# Fitting a nanobody to a winged helix protein

A phenylalanine sits on one of the target's helices, ringed by the starting nanobody's leucines and a valine. The target is a winged helix-turn-helix domain-containing protein from Bacillota, possibly just one domain of it. Every structure and binding effect here is inferred by computation, and none has been observed.

Target: MLECGQPSPADDGMTFGELTIYQKSRRVVCAGQEVQLTPKEFDILFFLSQNPGVVFTKEQLYQAVWMEPYYTADSNIMAFIRKLRKKIEPNPDAPQYILTVWGIGYQFSDRL

Starting nanobody: QVQLQESGGGLVQPGGSLRLSCAASGSPLGTVLWGWYRQDPGKGRELVALILFDGYTSYAGSVKGRFTISRDNAKNTVYLEMSSLKPEDTAVYYCNALVRTSPGTIDSFWGQGTQVTVSS

A model of the two together, with the target as the first chain:
Amino acid sequence: MLECGQPSPADDGMTFGELTIYQKSRRVVCAGQEVQLTPKEFDILFFLSQNPGVVFTKEQLYQAVWMEPYYTADSNIMAFIRKLRKKIEPNPDAPQYILTVWGIGYQFSDRL
Amino acid sequence: QVQLQESGGGLVQPGGSLRLSCAASGSPLGTVLWGWYRQDPGKGRELVALILFDGYTSYAGSVKGRFTISRDNAKNTVYLEMSSLKPEDTAVYYCNALVRTSPGTIDSFWGQGTQVTVSS
């Protein structure tokens, strides 16, 4: 009898409100529905979610995920945050998971 | 592959000090972030301190000014210097590392935990 799609030993999900992040399988489930993220979108979400309440600058977040120096004329990270919010936030214009801290950067909410 | 091992926990009197260490083994491409977390029974893990690849540090408000995170990249080790310890600091302390395991992948690894008990 073949086990189709059966996972390896437990892929422990981390749950924040209705958002669950599975590290080993790189899966995200939001309100019971799997959400397809690009590799960089997943890495951004994963990095932020591991440090709830900590505010990271755009430069820090970019360098953590890309392992490259940040170029200030490039707004890549803002576009990735916008796309990520559209996929996981119930209301992307009033986010509850990935918050903007004006003049500083981004944080994963510690109030979920 | 990557494994983290904490040490340095124990029993200490209020006002005392401890130094926690966490050594990583394996062959990571690079450590993005080290963190120390703590957990009381029946509660989730609480971030205590982190140190980012660029040397940036962040602390929980409850430990700020009393705890210091530092790292030794040559030894693949992170430290938590804890001073002015209070009974409220009693917990199992966990080391966490976010590590690049391949060019496109960041993975999280956890140690087994070390008990810190602050009691007279």

That phenylalanine is the target's Phe47. Numbering is sequential along each chain, with no antibody scheme. Swaps are always in the binder, and each design is built on and compared with the incumbent, the best so far.

## Design 1: Arg100Lys

Q: How does Arg100Lys affect recognition of the target?

A: Recognition is predicted to suffer. In CDR3, Arg100 hydrogen-bonds to the backbone of target Ala64 and Val65 and rests against Met67. With lysine, no reliable complex emerges. The charge is unchanged, so arginine's reach and broad hydrogen-bonding tip probably matter.

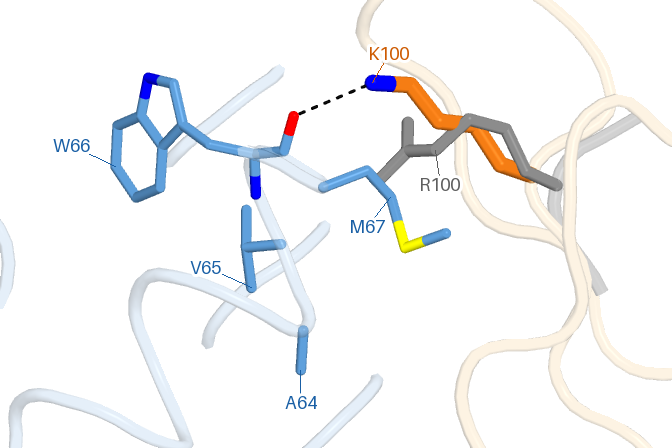
Arg100Lys near target Ala64, Val65, Trp66 and Met67, with the old side chain gray, the new one orange and target residues blue. Throughout, dashed lines are the polar contacts of just the one model drawn; the discussion ignores those that don't recur across predictions.

## Design 2: Ile106Lys

Q: Thinking about Ile106Lys. Worth it?

A: Probably not; binding is predicted to fall. Ile106 in CDR3 lies against target Asp43. Lysine forms a salt bridge there, bonds to Val65's backbone and touches Met67. But the binder shifts, and its Val32 loses target Phe47 and Ala64 while Leu50 loses Val54. The new polar contacts apparently don't repay the lost hydrophobic ones.

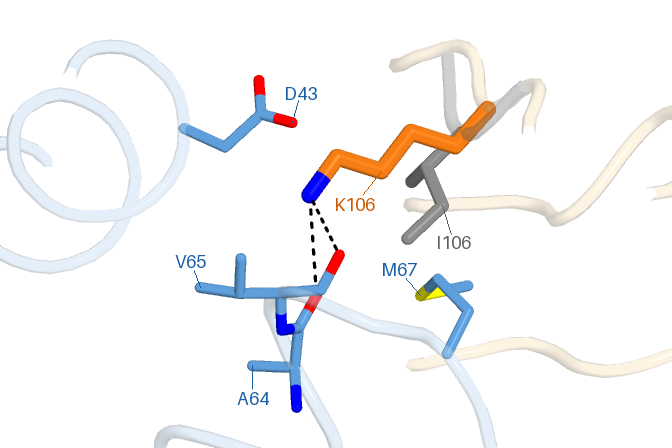
Ile106Lys near target Asp43, Val65 and Met67, with the old binder laid onto the new pose.

## Design 3: Val32Met + Gly104Tyr + Ile106Tyr + Asp107Gln

Q: Is binding better after Val32Met + Gly104Tyr + Ile106Tyr + Asp107Gln?

A: No, it is predicted to be far worse. Val32 in CDR1 fits against target Phe47 and Ala64, while in CDR3 Ile106 meets Asp43, and Gly104 and Asp107 only graze the target. All the replacements are bigger, so crowding may explain why the model cannot place this binder.

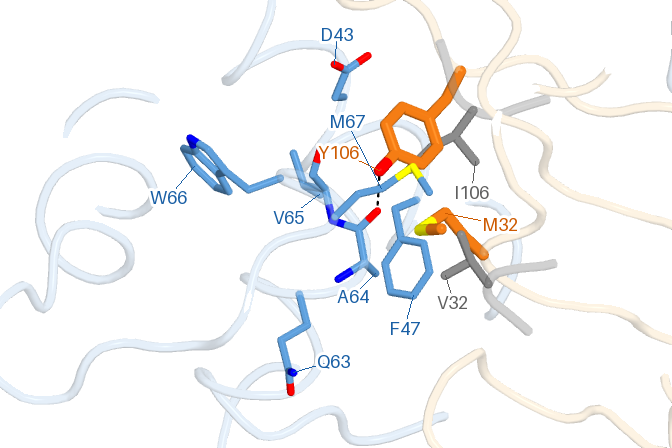
Ile106Tyr and Val32Met near target Asp43, Phe47, Ala64 and Met67.

## Design 4: Asp107Leu

Q: If Asp107Leu were adopted, would it be worth keeping?

A: Yes, predicted binding improves, and this becomes the incumbent. Asp107 skims target Gln23 and Phe46, and leucine makes no lasting contact, so direct contacts don't explain the gain. The pose shifts: binder Thr31 reaches target Met67, Leu33 reaches Ala64, and framework Tyr37 bonds to Gln50's side chain instead of its backbone, while Val32 disengages. Shedding a poorly partnered charge may help.

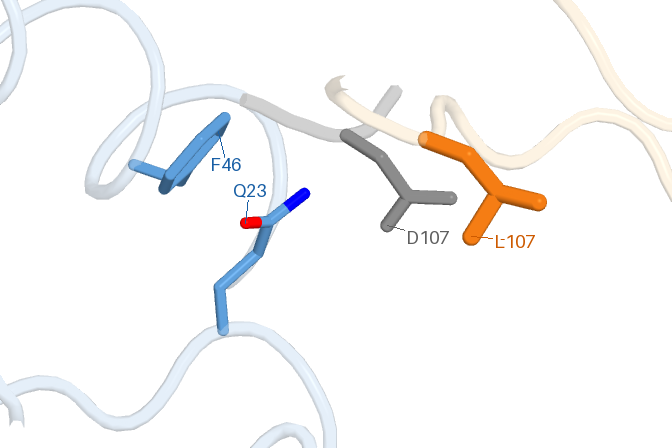
Asp107Leu near target Gln23 and Phe46.

## Design 5: Ser108Asn

Q: Is the Ser108Asn variant a weaker or stronger partner?

A: Much weaker, the prediction says. Ser108 in CDR3 touches target Phe46 and hydrogen-bonds to Gln50. Asparagine keeps both and adds Gln23. Binder Tyr37 returns to Gln50's backbone and Phe53 loses target Pro69, but these changes hardly explain so large a drop.

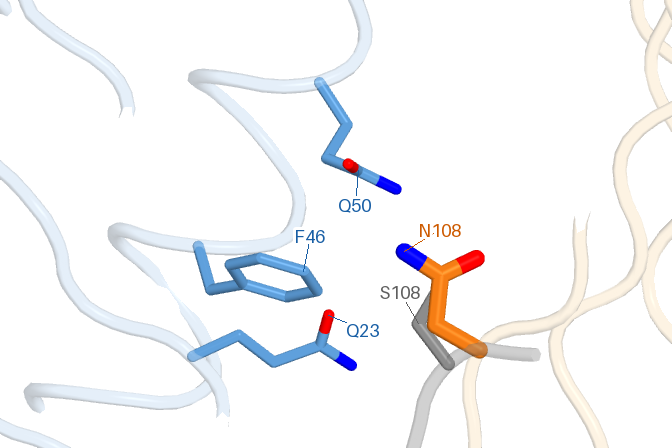
Ser108Asn near target Gln23, Phe46 and Gln50.

## Design 6: Gly30Arg + Val32Pro + Ser108Asn

Q: Which binds more tightly, Gly30Arg + Val32Pro + Ser108Asn or the incumbent?

A: The incumbent, by a wide predicted margin. Neither Gly30 nor Val32 in CDR1 holds the target steadily in the incumbent, and the variant finds no dependable pose. Proline could distort the loop, though Ser108Asn is already costly alone.

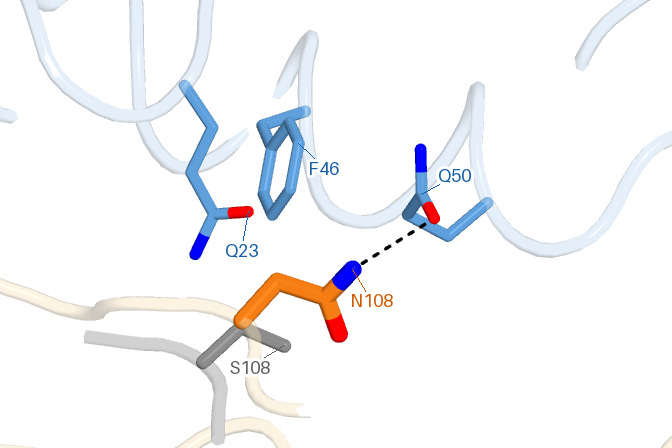
Ser108Asn, one of this design's swaps, near target Gln23, Phe46 and Gln50.

## Design 7: Asp54Lys + Leu98Met + Arg100Phe

Q: What does Asp54Lys + Leu98Met + Arg100Phe do to recognition?

A: Predicted recognition suffers badly. In the incumbent, CDR2's Asp54 hydrogen-bonds to target Gln63, CDR3's Leu98 covers Phe47, and Arg100 bonds to the backbone of Trp66 and Met67. The variant has no trustworthy placement. Phenylalanine's side chain cannot make those bonds, but the charge reversal or the more flexible methionine could also be responsible.

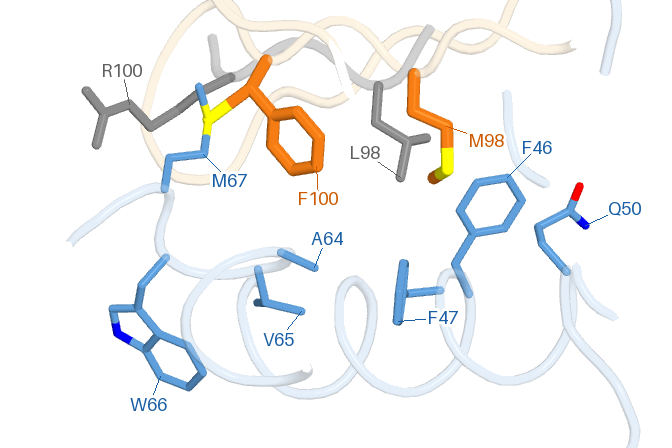
Leu98Met and Arg100Phe near target Phe47, Trp66 and Met67.

## Design 8: Gly30Arg + Ser58Asn + Arg100Tyr

Q: Considering Gly30Arg + Ser58Asn + Arg100Tyr. Worth it?

A: Probably, yes. A gain in binding is predicted, and all three swaps carry forward. Positions 30 and 58, previously idle, now engage: Arg30 touches target Met67 and bonds to its backbone, and CDR2's Asn58 meets Val54. Tyr100 extends arginine's backbone bonding to the whole stretch from target Ala64 to Met67, and lies against Ala64, Val65 and Met67.

The pose shifts, returning binder Val32 to target Phe47 and Ala64. A ring with a hydroxyl plausibly suits this mix of greasy side chains and exposed backbone, though no swap is isolated.

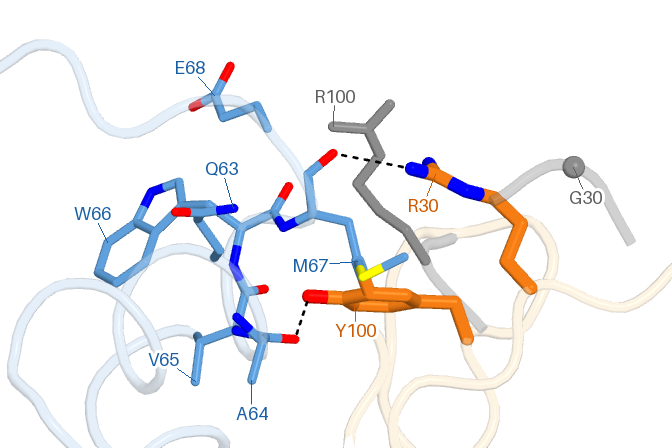
Arg100Tyr and Gly30Arg near target Ala64, Val65, Trp66 and Met67.

## Design 9: Leu33Val + Leu50Ser + Leu98Val

Q: Is binding better after Leu33Val + Leu50Ser + Leu98Val, or not?

A: Not better; it is computed to be worse. CDR1's Leu33 covers target Phe47 and Phe56, whereas valine only brushes Phe47 and Asn51. CDR2's Leu50 meets Asn51 and Val54, which serine gives up. Val98 keeps Gln50 but loses Phe47. The shorter side chains seem unable to fill the space around the target's aromatic rings.

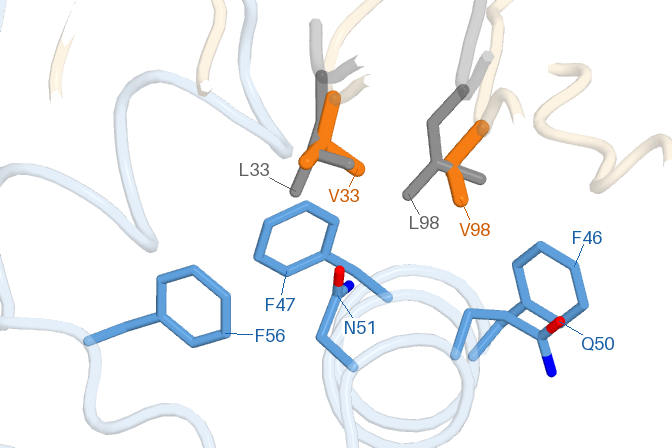
Leu98Val and Leu33Val near target Phe47, Gln50, Asn51 and Phe56.

## Design 10: Arg30Glu + Leu33Met + Leu98Arg + Ile106Phe

Q: Would Arg30Glu + Leu33Met + Leu98Arg + Ile106Phe be worth keeping?

A: No, predicted binding declines sharply, and no convincing complex forms. The swaps disturb Arg30 at target Met67, both leucines at Phe47, and Ile106, now against Phe46 and Val65. Putting arginine's charge into the hydrophobic center is one suspect among several.

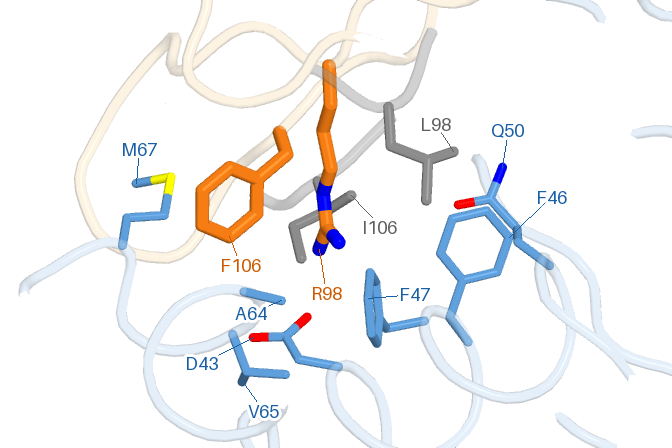
Ile106Phe and Leu98Arg near target Phe46, Phe47, Gln50 and Val65.

## Design 11: Leu50Tyr + Tyr100Thr + Ser108Asn

Q: Does Leu50Tyr + Tyr100Thr + Ser108Asn make a weaker or stronger partner?

A: Far weaker, by prediction, with no settled pose. Threonine is probably too short to replace Tyr100 along target Ala64 to Met67, and tyrosine may crowd Leu50's spot by Asn51 and Val54. Ser108Asn, beside target Gln50, further clouds the blame.

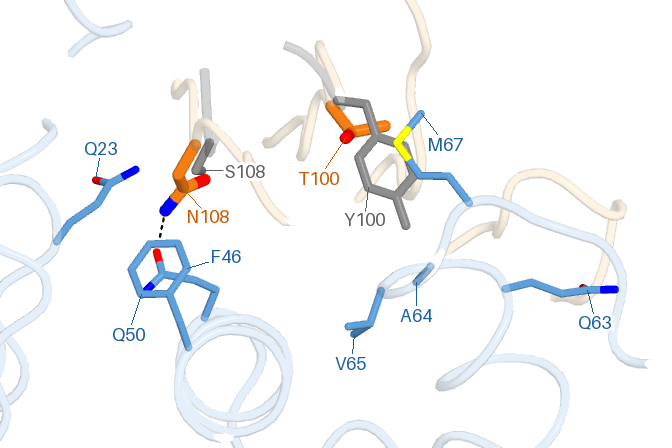
Tyr100Thr and Ser108Asn near target Gln23, Gln50, Val65 and Met67.

## Design 12: Ser108Asn

Q: Compare Ser108Asn with the current incumbent: which binds more tightly?

A: The incumbent is expected to, by far. Asparagine preserves serine's hydrogen bonds to target Gln23 and Gln50, but leans on Gln50 instead of Phe46. Binder Asn58 loses target Val54, and Tyr100 loosens at Val65 and Trp66. The extra bulk may nudge distant contacts apart.

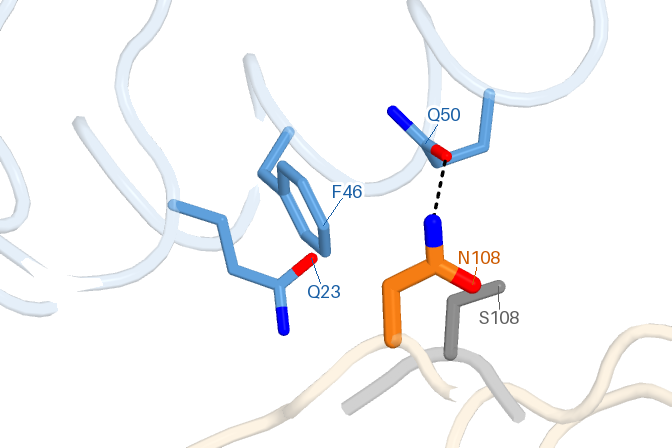
Ser108Asn near target Gln23, Phe46 and Gln50.

## Design 13: Leu29Arg + Trp34Met + Ile106Leu + Ser108Asn

Q: Could you help me understand how Leu29Arg + Trp34Met + Ile106Leu + Ser108Asn affects recognition?

A: Recognition is predicted to improve, and this is the new incumbent. Positions 29 and 34 make no steady target contact before or after. Leu106 keeps target Phe46 and trades Val65 for Asp43. Asn108 retains the bonds to Gln23 and Gln50 and touches both Phe46 and Gln50. Binder Leu98 gains target Phe46, and Tyr100 gains a hydrogen bond to Asp43 while losing the one to Trp66.

Ser108Asn alone is harmful in this same background, so its companions evidently accommodate or outweigh it. Neighboring Leu106 might make room, but that is untested.

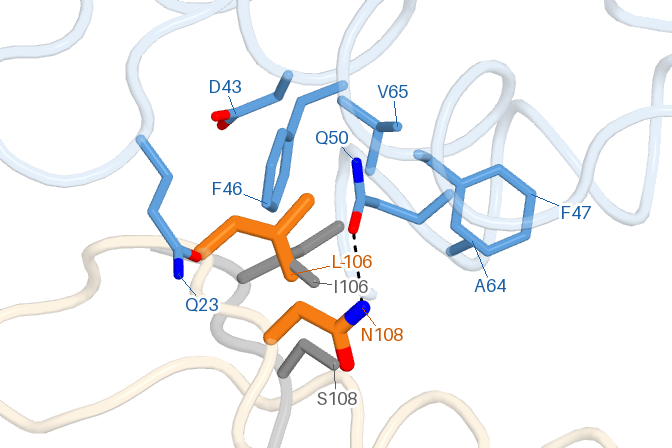
Ile106Leu and Ser108Asn near target Gln23, Asp43, Phe46 and Gln50.

## Design 14: Arg29Ser + Phe53Ser + Leu98Asn + Val99Ile

Q: How about Arg29Ser + Phe53Ser + Leu98Asn + Val99Ile? Worth it?

A: Probably not; predicted binding falls steeply. Serine abandons the contacts of CDR2's Phe53 with target Gln63 and Ala64. Asn98 stays by Phe47 and bonds to Asn51 but loses Phe46. Positions 29 and 99 remain off the target, and Tyr100's bond to Asp43 disappears. Again, a new polar contact seems poor compensation for lost hydrophobic cover.

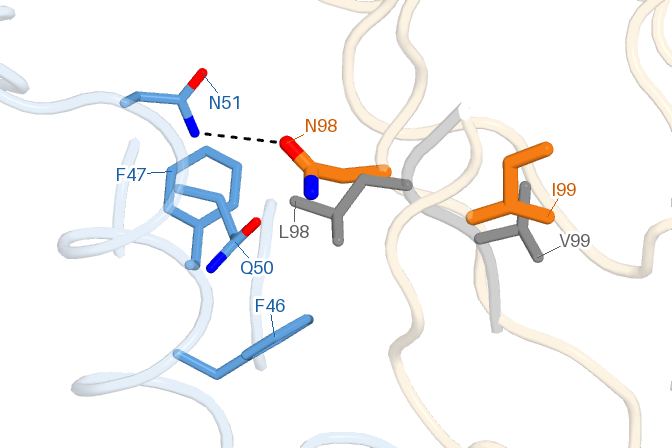
Leu98Asn and Val99Ile near target Phe46, Phe47 and Asn51.

## Design 15: Val32Leu + Leu106Ile + Asn108Phe

Q: Does binding get better with Val32Leu + Leu106Ile + Asn108Phe?

A: No, it is modelled as much worse, and the binder's position becomes uncertain. Phenylalanine cannot reproduce Asn108's side-chain bond to target Gln50. Leucine may overfill Val32's niche at Phe47 and Ala64, and isoleucine undoes Leu106 at Asp43 and Phe46. Their shares cannot be separated.

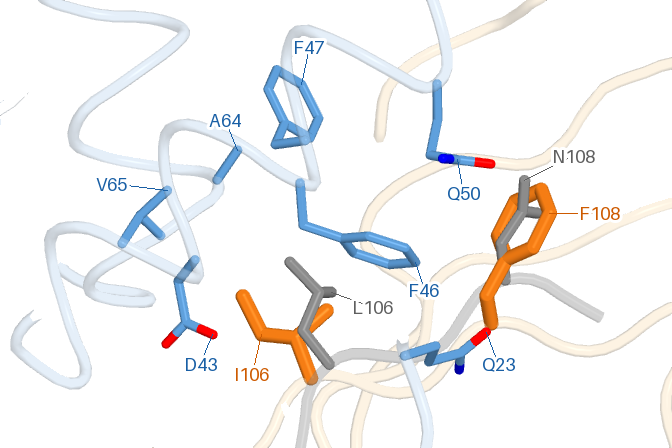
Asn108Phe and Leu106Ile near target Gln23, Asp43, Phe46 and Gln50.

## Design 16: Arg30Lys + Leu50Ala + Phe53Leu + Tyr100Gly

Q: If Arg30Lys + Leu50Ala + Phe53Leu + Tyr100Gly were adopted, would it be worth keeping?

A: No, a large decline in binding is predicted, with no credible docking. Each swap shrinks a contacting side chain: Arg30 at target Met67, Leu50 at Asn51 and Val54, Phe53 at Gln63 and Ala64, and Tyr100 at Asp43, Val65 and Met67. Too little surface probably remains.

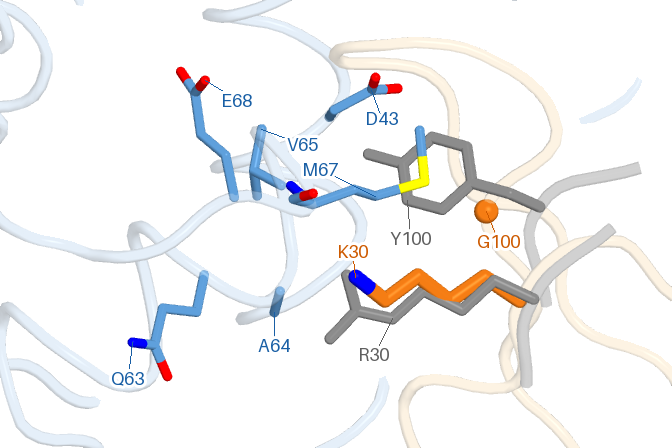
Tyr100Gly and Arg30Lys near target Asp43, Val65 and Met67, with the variant laid onto the earlier design's pose.

## What this target wants

Design 13 is the overall best, with a confidently modelled interface and far better predicted binding than the start. It carries Leu29Arg + Gly30Arg + Trp34Met + Ser58Asn + Arg100Tyr + Ile106Leu + Asp107Leu + Ser108Asn.

Final nanobody: QVQLQESGGGLVQPGGSLRLSCAASGSPRRTVLMGWYRQDPGKGRELVALILFDGYTNYAGSVKGRFTISRDNAKNTVYLEMSSLKPEDTAVYYCNALVYTSPGTLLNFWGQGTQVTVSS

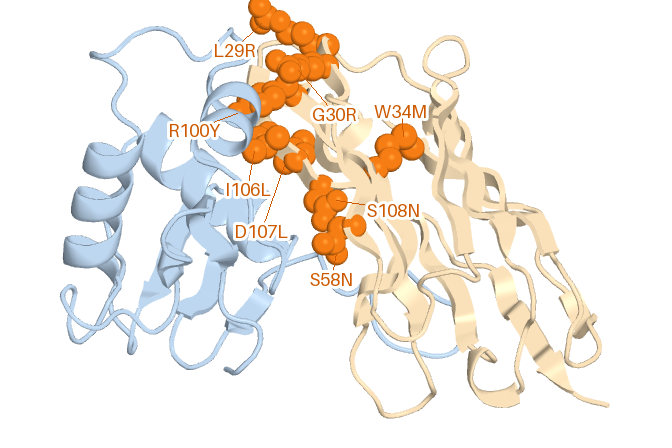
The final complex, with the target pale blue, the binder pale orange and side chains that differ from the start as orange spheres.

The predictions favor a snug hydrophobic center: binder Val32, Leu33, Leu52 and Leu98 around target Phe47, and Leu98 and Leu106 on Phe46. Leu50 and Asn58 flank it at target Val54, Phe53 at Gln63 and Ala64, and Arg30 at Met67.

At binder position 100, they favor a long side chain with a hydrogen-bonding end, with tyrosine spanning target Asp43, Val65 and Met67. Leucine beats aspartate at 107, and ends up against target Gln23. Position 108 suits a small polar residue that joins binder Tyr37 in bonding to target Gln50, with asparagine favored only alongside its companion swaps.

They disfavor lysine at 100 or 106 and, on the weaker evidence of combined swaps, shrinking, enlarging or charging the hydrophobic center. Above all, they discourage buying a new polar contact at the cost of hydrophobic fit.